An arginine in a loop: redesigning a three-helix minibinder for a phage coat protein

The residue that stands out on this site is an arginine, exposed in a loop with a valine and a glycine close by. It carries a positive charge in a neighborhood made mostly of small and nonpolar side chains, so a binder has to satisfy both characters at once. The target is a coat protein from the Fiersviridae, a family of small RNA bacteriophages, and the binder is a 72-residue minibinder of three helices. Every structure and every outcome below was computed by a structure prediction model; nothing was measured in the lab.

Target sequence: MATVTSLVVNDGQATPVAHTFLPAKTTADYALFEDRVSGIYMGFNKWSVLVKRPDQRDADRNARGRNILITQTLEFPQLEIISGTTASGYVAAPSVAFRPQVEVRWKLPEQCTQQNRADLHALLTGHLTHASNKAVIVSLDMFY

Starting binder sequence: SDNYTMDELVQMMEAMMEMRAKVKANGNDPALVKQFNAMPKQFMKMYEDILRRHGYEAIARAFDAADERRHQ

A model of the two together, with the target as the first chain:
């Protein structure tokens, strides 16, 4: 068993800034990590991993139809300060303006070898970092 | 051999928060980003020490308490 202590990743700023994601909840099937540097819970960046294994009660499924399902989620809330004066006099409270997020869903048949999963992971990582794929996301430039 | 206290870990987290705010206030100046990016290594060393002895829930409670004190 490997409990990951913290995860450090860089953002995409011109000079990349490090983000430290700390364990917030870890069970056998779920892990939540939070980048707390904003100091405000609504602004924490969140990384989560959920693993769903075939249940014994799925006995009507053959082994070829049974998958390990892994969902990874990244949430990147963007805070704003609401400026101006309300009728109540409340001013300058932080709030979440919008929350970009991404989900990666893995469907891993029980028949997969460790090498099958390693190859799939490497191919996904390669596509995500390939400049053409990056341009679709960052610049909203579709393929020709 | 290194034994950090929970208070020291909280203080390090607060130092990182302060430096991150300074980086943002200065338009992500590359020199300030470099200074900030050097902090996670020491933070992780402190965090892993406390994690081994107390677990992540105790650390999260300490950080939550510090956050609440700042927001009164």
């Amino acid at each position: 068993m490997a409990t990951v202590t913290s995860l450090v990743v860089n953002d995409g700023q011109a000079t990349p800034v490090a983000h430290t994601f700390l364990p917030a909840k870890t069970t056998a099937d779920y892990a939540l990590f939070e980048d707390r540097v904003s100091g405000i819970y609504m602004g924490f960046n969140k990384w989560s991993v959920l693993v769903k294994r075939p249940d014994q009660r799925d006995a009507d499924r053959n082994a070829r139809g049974r998958n390990i399902l892994i969902t990874q989620t990244l949430e990147f809330p963007q805070l704003e300060i609401i400026s101006g004066t309300t009728a109540s006099g409340y001013v300058a409270a932080p709030s979440v303006a919008f929350r970009p997020q991404v989900e990666v869903r893995w469907k891993l048949p029980e028949q997969c070898t460790q090498q099958n999963r390693a190859d799939l992971h490497a191919l996904l990582t390669g596509h995500l970092t390939h400049a053409s794929n990056k341009a679709v996301i960052v610049s909203l430039d579709m393929f020709y | 051999s290194d034994n950090y206290t929970m208070d020291e870990l909280v203080q390090m987290m607060e130092a990182m928060m302060e430096m991150r705010a300074k980086v943002k206030a200065n338009g992500n100046d590359p020199a300030l980003v470099k200074q900030f990016n050097a902090m996670p290594k020491q933070f992780m060393k402190m965090y892993e020490d406390i994690l081994r002895r107390h677990g992540y829930e105790a650390i999260a409670r300490a950080f939550d308490a510090a956050d609440e004190r700042r927001h009164q």

The arginine is the target's Arg36. In the starting model, the binder's Asp64 and Asp67, both on helix 3, formed salt bridges with it, while Phe63 lay against Arg36 and Leu22. Helix 1 covered the target's Val37 and Gly39. Helix 2 ran over Thr15, Val17, Thr20, Leu22 and Pro23, and Asn37 on that helix hydrogen-bonded to the backbone of Pro16 and Ala18. Each mutant below was built on the best design so far, called the incumbent.

The first mutant put alanine in place of Leu51 on helix 2 and proline in place of Tyr56 on helix 3. Leu51 had no lasting contact with the target, whereas Tyr56 touched Pro23, Ala24 and Lys25 and hydrogen-bonded to the backbone of Thr26. The double mutation was predicted to leave the binder about as good a binder as before, so the starting design remained the incumbent. Ala51 now met the target's Val4, and Pro56 kept only a faint touch on Pro23. The small gain at one site may have offset the loss at the other.

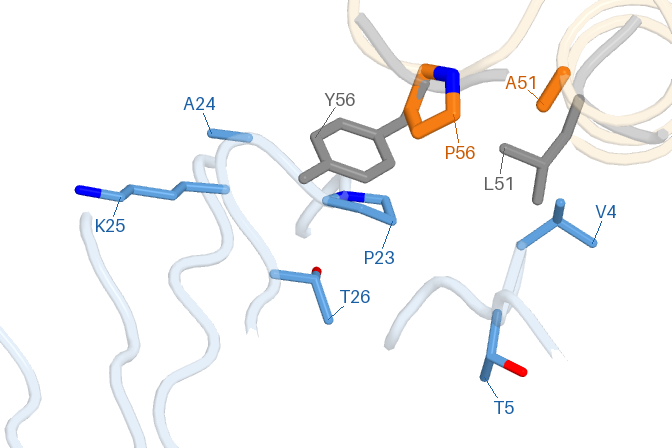
Alanine in place of Leu51 and proline in place of Tyr56, with the old side chains gray, the new ones orange and target residues including Val4, Pro23 and Thr26 blue. Throughout, dashed lines are the polar contacts of just the one model drawn; only those that persist from model to model count as bonds in the text.

Next came isoleucine in place of Met17 and glutamine in place of Arg20, both on helix 1. Met17 lay against the target's Val37 and Gly39, and Arg20 against Val17 and Val37. This mutant should, by prediction, bind the target more avidly than the incumbent, and both mutations were carried forward. Ile17 kept both of its predecessor's contacts, while Gln20 kept Val37 and gave up Val17. One plausible reason is that a neutral side chain sits more easily than a charged one beside a valine, though the pair was not separated.

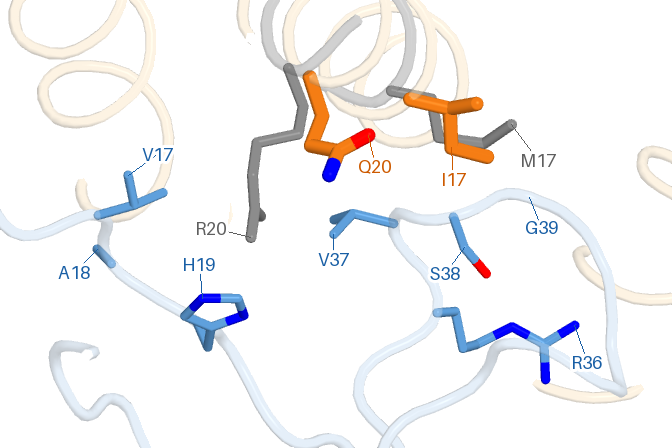
Isoleucine in place of Met17 and glutamine in place of Arg20, near the target's Val17, Arg36, Val37 and Gly39.

The following mutant had lysine in place of Pro30, at the target's Thr15, and tyrosine in place of Phe63, the ring resting on Leu22 and Arg36. The variant was predicted to bind the target far less tightly than the incumbent, which stayed in place. Lys30 made no more of Thr15 than proline had. Tyr63 held on to Arg36 but lost Leu22, and the salt bridges from Asp64 and Asp67 disappeared. Tyrosine's polar hydroxyl may suit the surface near Leu22 poorly, but the lysine could share the blame.

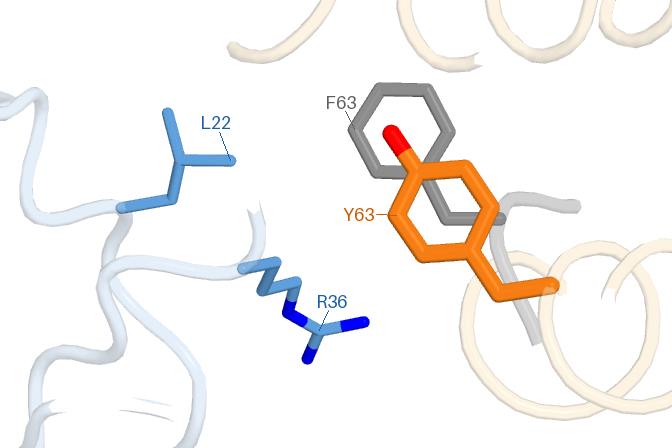
Tyrosine in place of Phe63, with the target's Leu22 and Arg36.

Leucine in place of Gln20 was then paired with isoleucine in place of Tyr56. Gln20 touched Val37; Tyr56 covered Pro23, Ala24 and Lys25 and bonded to the backbone of Thr26. Carrying both, the binder was predicted to bind worse than the incumbent, and neither was kept. Leu20 still met Val37, but Ile56 reached only Pro23 and Ala24, and Met13 lost Val37. Isoleucine's side chain cannot form a hydrogen bond, which may be part of the cost.

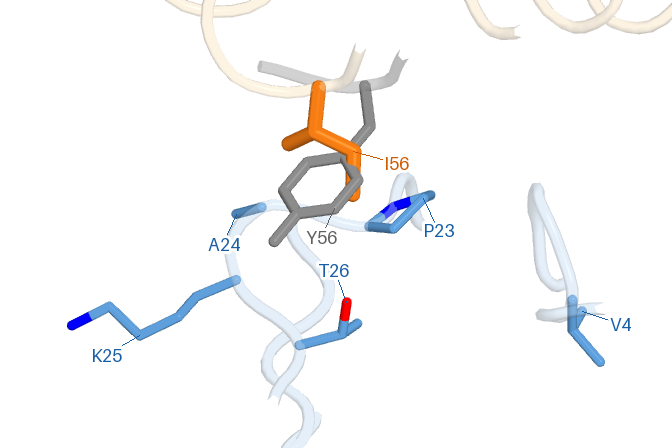
Isoleucine in place of Tyr56, beside the target's Pro23, Ala24, Lys25 and Thr26.

Position 56 was also tried alone, with glutamine in place of Tyr56 and the same tyrosine contacts at stake. The mutation was predicted to leave the binder's hold on the target looser than the incumbent's, so Tyr56 stayed. Gln56 touched Pro23 and Ala24 and hydrogen-bonded to the backbone of Ala24, but Lys25 and Thr26 were no longer engaged. Met13 also came away from Arg36 and Val37. A likely factor is that glutamine offers no aromatic ring to cover this edge.

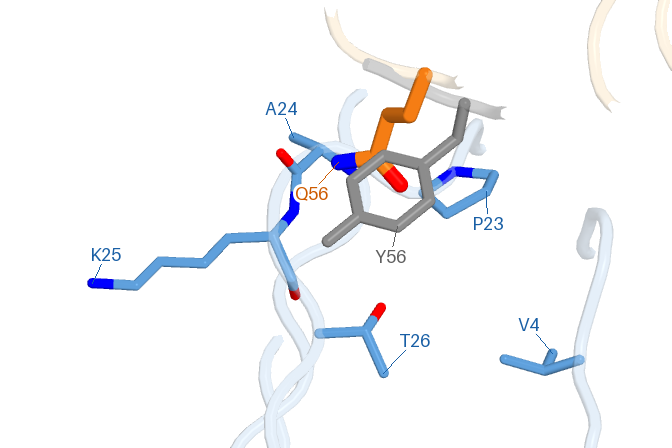
Glutamine in place of Tyr56, with the target's Pro23, Ala24, Lys25 and Thr26.

Attention then moved to the charged end of the site, with serine in place of Asp67, one of the two aspartates bridged to Arg36. Against the incumbent, this mutation likely loses on binding, according to the model, and it was dropped. Ser67 made only slight contact with Gly39. Phe63 lost Leu22 and Tyr56 lost its bond to Thr26, despite new contacts from helix 2. Serine has no charge to offer Arg36, which is the simplest explanation.

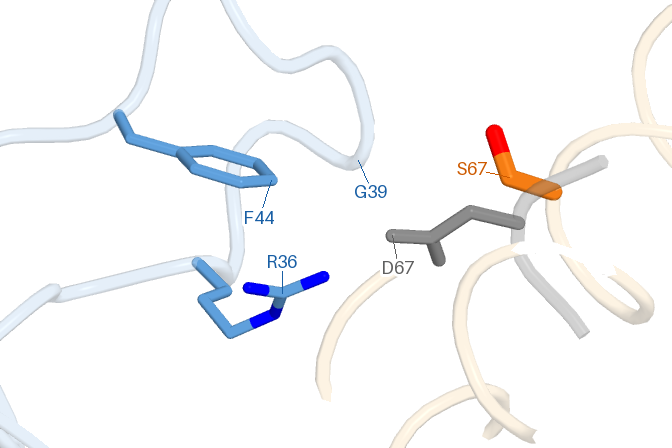
Serine in place of Asp67, near the target's Arg36, Gly39 and Phe44.

A smaller change followed: valine in place of Ile17, which touched Val37 and Gly39. The single mutation was predicted to leave the binder a weaker binder, and Ile17 was retained. Val17 met the same two target residues, but Met13 lost Arg36 and Val37, and Tyr56 lost its bond to Thr26, while helix 2 picked up several contacts. Valine is one carbon shorter and may fill the space less well, although the contacts do not settle the matter.

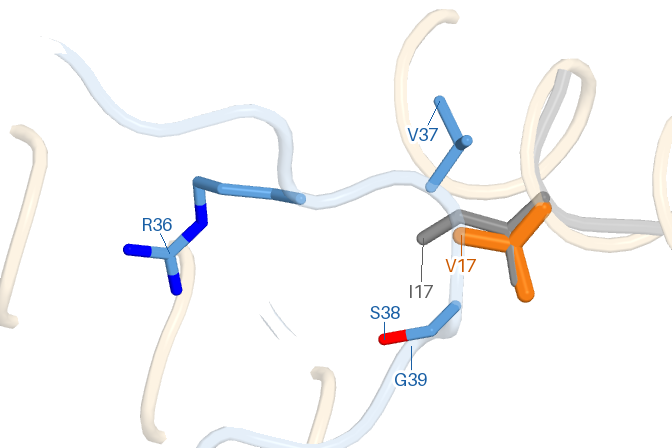
Valine in place of Ile17, with the target's Arg36, Val37 and Gly39.

The next mutant combined leucine in place of Asn28, a loop residue hydrogen-bonded to the target's Gln13, with tryptophan in place of Tyr56, the residue over Pro23, Ala24 and Lys25. By prediction, this mutant should bind the target much less avidly than the incumbent, and both changes were discarded. The model could not place the complex reliably, so there are no new contacts to interpret and no way to divide the blame.

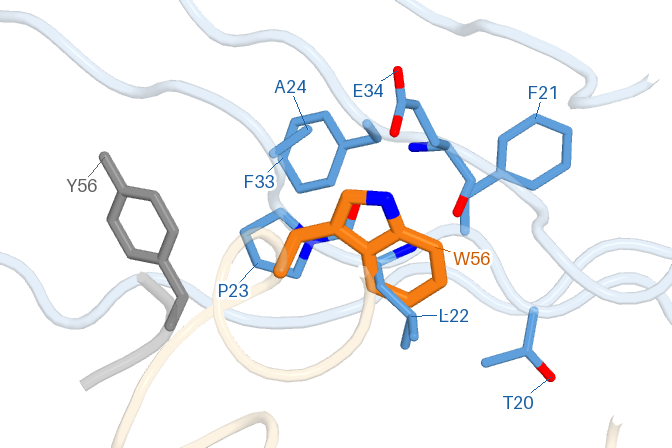
Tryptophan in place of Tyr56, laid onto the earlier design's pose beside the target's Leu22, Pro23 and Ala24.

Tryptophan in place of Pro30 came together with glutamate in place of Asp67. Pro30 had only grazed Thr15, while Asp67 held its salt bridge to Arg36. The variant was expected to bind the target far less tightly than the incumbent, which was left unchanged. Again the predicted placement was too uncertain to read. Glutamate keeps the negative charge, so charge alone does not account for the result, and the bulky tryptophan may have contributed.

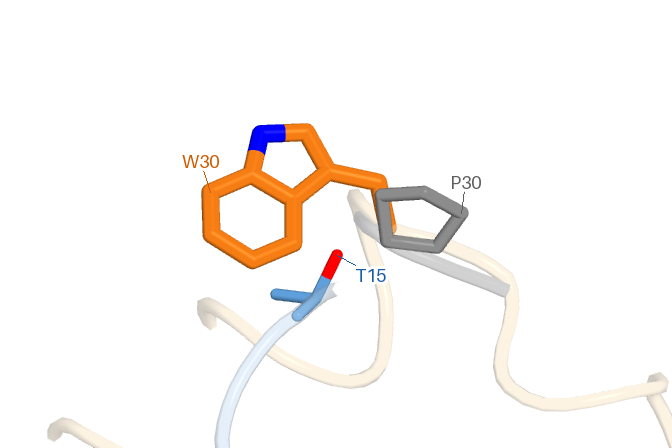
Tryptophan in place of Pro30, laid onto the earlier design's pose near the target's Thr15.

Two phenylalanines changed in the next mutant: isoleucine in place of Phe43, which covered Thr20 and Leu22, and aspartate in place of Phe63, which covered Leu22 and Arg36. Carrying the two, the binder was predicted to bind much worse than the incumbent, and both rings were restored. No trustworthy arrangement of the complex emerged. A charged aspartate is a poor match for nonpolar Leu22, which may be one reason among others.

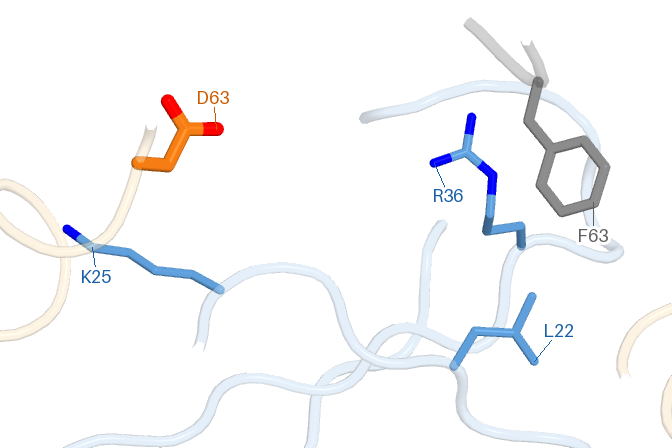
Aspartate in place of Phe63, laid onto the earlier design's pose near the target's Leu22, Lys25 and Arg36.

Tyrosine in place of Asn37 was tested by itself. Asn37 sat mid-helix 2, its side chain hydrogen-bonded to the backbone of the target's Pro16 and Ala18. The mutation was predicted to leave the binder's hold on the target far looser than the incumbent's, and Asn37 remained. The new interface could not be modelled with confidence. Tyrosine is much larger than asparagine, and may simply not fit.

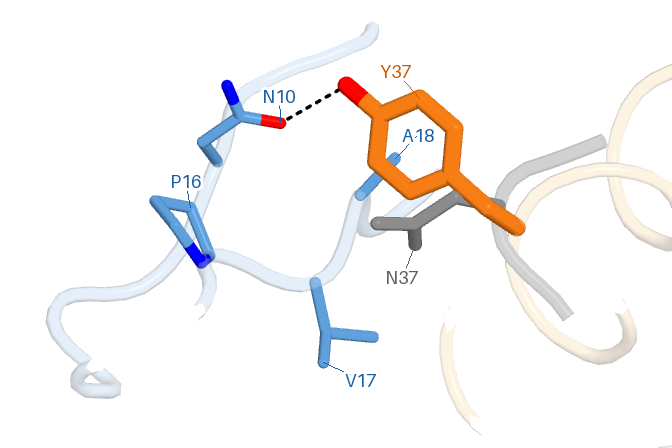
Tyrosine in place of Asn37, near the target's Asn10, Pro16, Val17 and Ala18.

Near the end of helix 3, lysine took the place of Arg70, whose side chain hydrogen-bonded to the backbone of Gly39. Against the incumbent, this swap likely loses on binding by a wide margin, in the model's estimate, and it was rejected. Lys70 settled on nothing in the target. Phe43 lost Thr20, Phe63 lost Leu22 and Tyr56 lost its bond to Thr26. Both residues are positively charged, so the lost hydrogen bond is a likelier cause than charge.

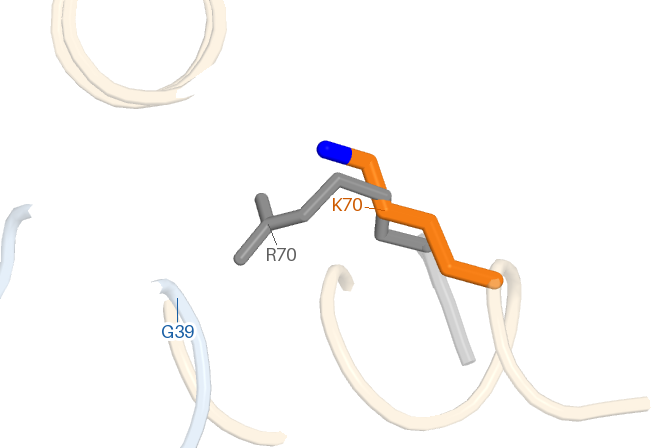
Lysine in place of Arg70, with the target's Gly39.

The same lysine in place of Arg70 then appeared alongside proline in place of Asp64, the other aspartate bridged to Arg36. The pair was predicted to leave the binder a far weaker binder, and the incumbent held. Pro64 made only a backbone hydrogen bond to Arg36, Lys70 again found no partner, and Asp67 lost its salt bridge. The binder's Arg69 also came near Arg36, placing like charges together. Since Lys70 alone had already fared badly, the share due to proline is unknown.

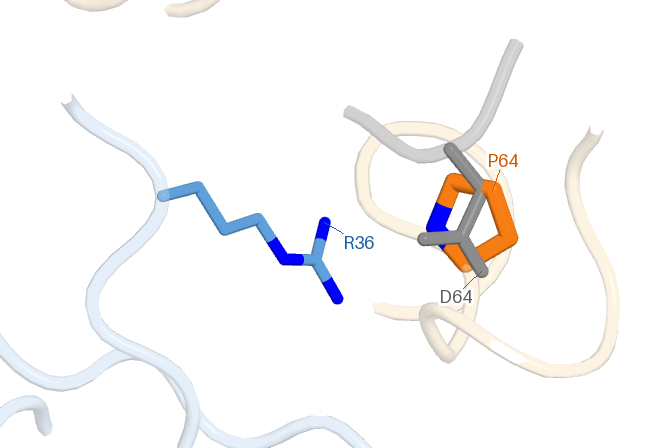
Proline in place of Asp64, with the old binder laid onto the new pose and the target's Arg36 drawn.

On helix 2, valine replaced Pro40, which had only lightly met Ala18 and Thr20. By prediction, this mutant should bind the target more avidly than the incumbent, and Val40 was carried forward. It rested firmly on Ala18, while Phe36 gained Val37 and Tyr47 gained Ser6. Met13 lost Arg36 and Val37, and Phe43 lost Thr20. The better nonpolar contact with Ala18 probably helped.

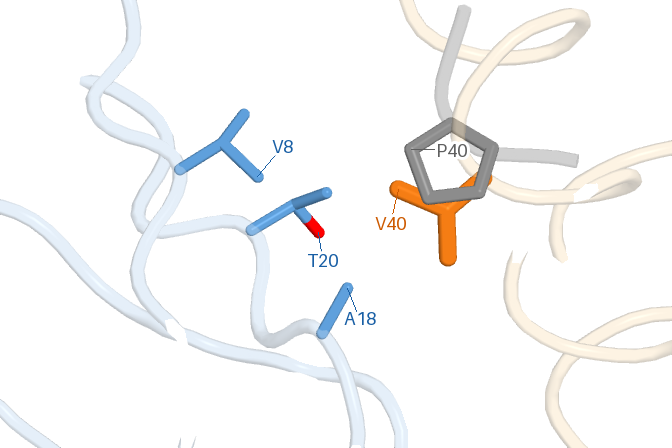
Valine in place of Pro40, near the target's Val8, Ala18 and Thr20.

Tyrosine in place of Asn28 was next, together with valine in place of Met44. Asn28 hydrogen-bonded to Gln13, and Met44 covered Ser6, Val8 and Thr20. The variant was predicted to bind the target more tightly than the incumbent, and both mutations were kept. Tyr28 spread over Gln13 and Val17, whereas Val44 had weaker contact than methionine with the same three residues. Met16 gained Val37 and Phe43 regained Thr20. The tyrosine's aromatic surface may explain the gain, though the pair leaves this open.

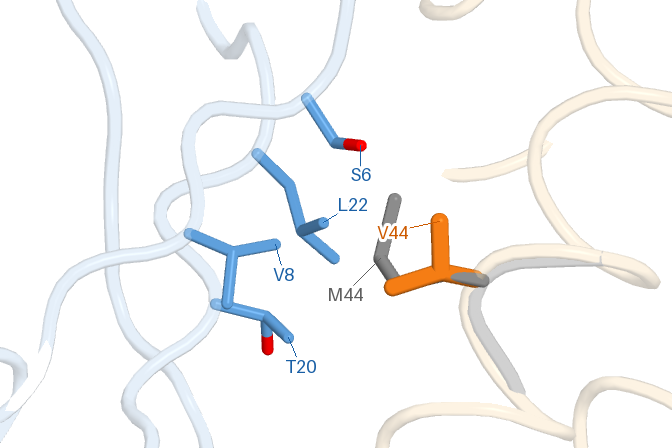
Valine in place of Met44, with the target's Ser6, Val8, Thr20 and Leu22.

Another pair put tryptophan in place of Phe43, which lay on Thr20 and Leu22, and proline in place of Glu48, which hydrogen-bonded to Thr5. Carrying both, the binder was predicted to bind far worse than the incumbent, and neither was adopted. The model gave no dependable placement. Proline's side chain cannot replace glutamate's hydrogen bond, but the larger tryptophan could matter just as much.

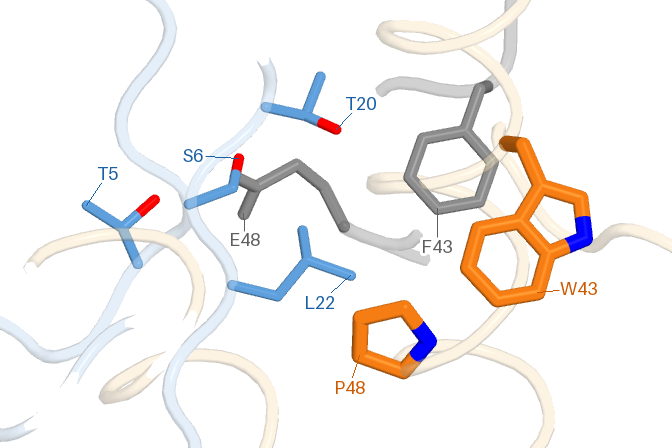
Tryptophan in place of Phe43 and proline in place of Glu48, laid onto the earlier design's pose near the target's Thr5, Ser6, Thr20 and Leu22.

Arginine in place of Tyr28 was then joined by phenylalanine in place of Tyr47. Tyr28 covered Gln13 and Val17; Tyr47 touched Ser6, Leu22 and Pro23. The two were predicted to leave the binder's hold on the target looser than the incumbent's, so both tyrosines stayed. Arg28 touched and hydrogen-bonded to Gln13 but lost Val17, and Met16 lost Val37. Phe47 kept all its contacts. The loss of aromatic surface at position 28 is a reasonable suspect, not a proven one.

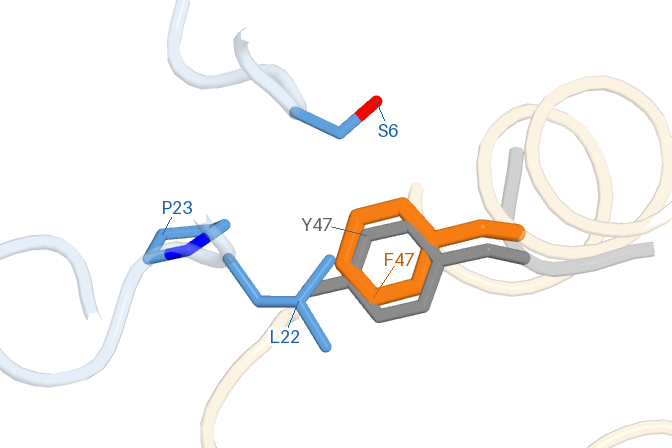
Phenylalanine in place of Tyr47, with the target's Ser6, Leu22 and Pro23.

Position 37 returned with glutamine in place of Asn37, whose hydrogen bonds to the backbone of Pro16 and Ala18 were still present. Against the incumbent, glutamine likely loses on binding by a large margin, the model suggested, and asparagine was kept. Gln37 preserved both hydrogen bonds and even added contacts with Val17 and Ala18, so the contacts do not explain the drop. Glutamine's extra length may strain the fit.

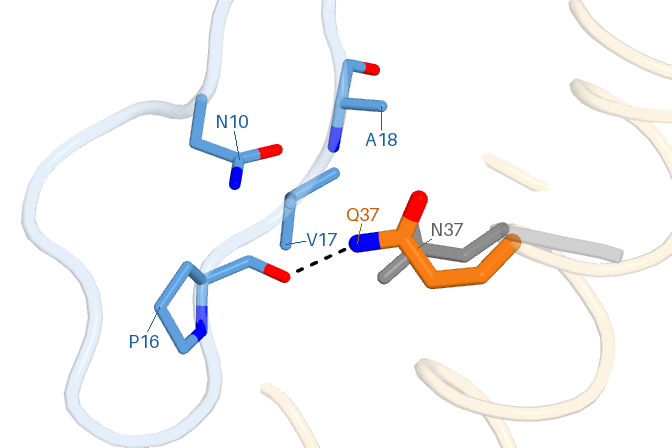
Glutamine in place of Asn37, near the target's Asn10, Pro16, Val17 and Ala18.

The best design overall was therefore the one carrying Ile17, Gln20, Tyr28, Val40 and Val44, and it was predicted to bind far better than the starting binder.

Best binder sequence: SDNYTMDELVQMMEAMIEMQAKVKANGYDPALVKQFNAMVKQFVKMYEDILRRHGYEAIARAFDAADERRHQ

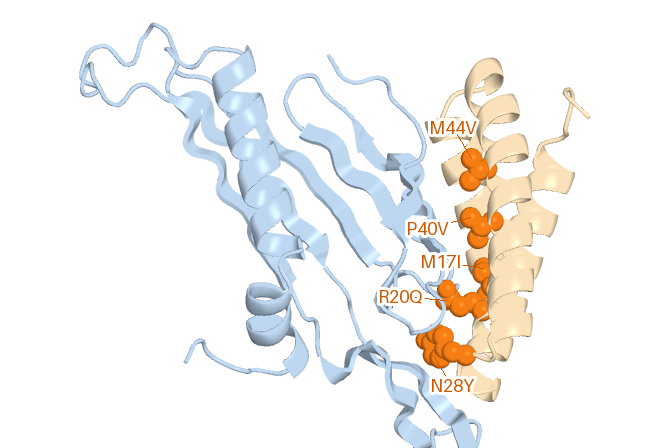
The whole final complex, with the target pale blue, the binder pale orange and the side chains that differ from the start shown as orange spheres.

What the predictions favor, then, is a binder that answers Arg36 with negative charge and covers its surroundings with well-fitted nonpolar and aromatic side chains. Asp67 is the better-supported partner for Arg36, because serine alone weakened the prediction; Asp64 makes the same kind of salt bridge but was only tested alongside another change. Arg70 should stay an arginine to bond with the backbone of Gly39, since lysine alone was costly.

Position 37 favors asparagine, with both a larger side chain and a slightly longer one predicted to be far worse. Position 17 favors isoleucine over valine, and position 40 favors valine over proline, against Ala18. Tyr56 looks better than glutamine over Pro23, Ala24 and Lys25, though its early replacement by proline, paired with Ala51, came out even. An aromatic residue at position 28, over Gln13 and Val17, looks promising but was never isolated.

Phe43 and Phe63, around Leu22, are best left alone for now: every change there came in a pair and was predicted to be far worse. The same caution applies to Glu48 at Thr5. The mutations to avoid are those that remove charge facing Arg36, give up the hydrogen bond to Gly39, or alter the size of the side chain at position 37.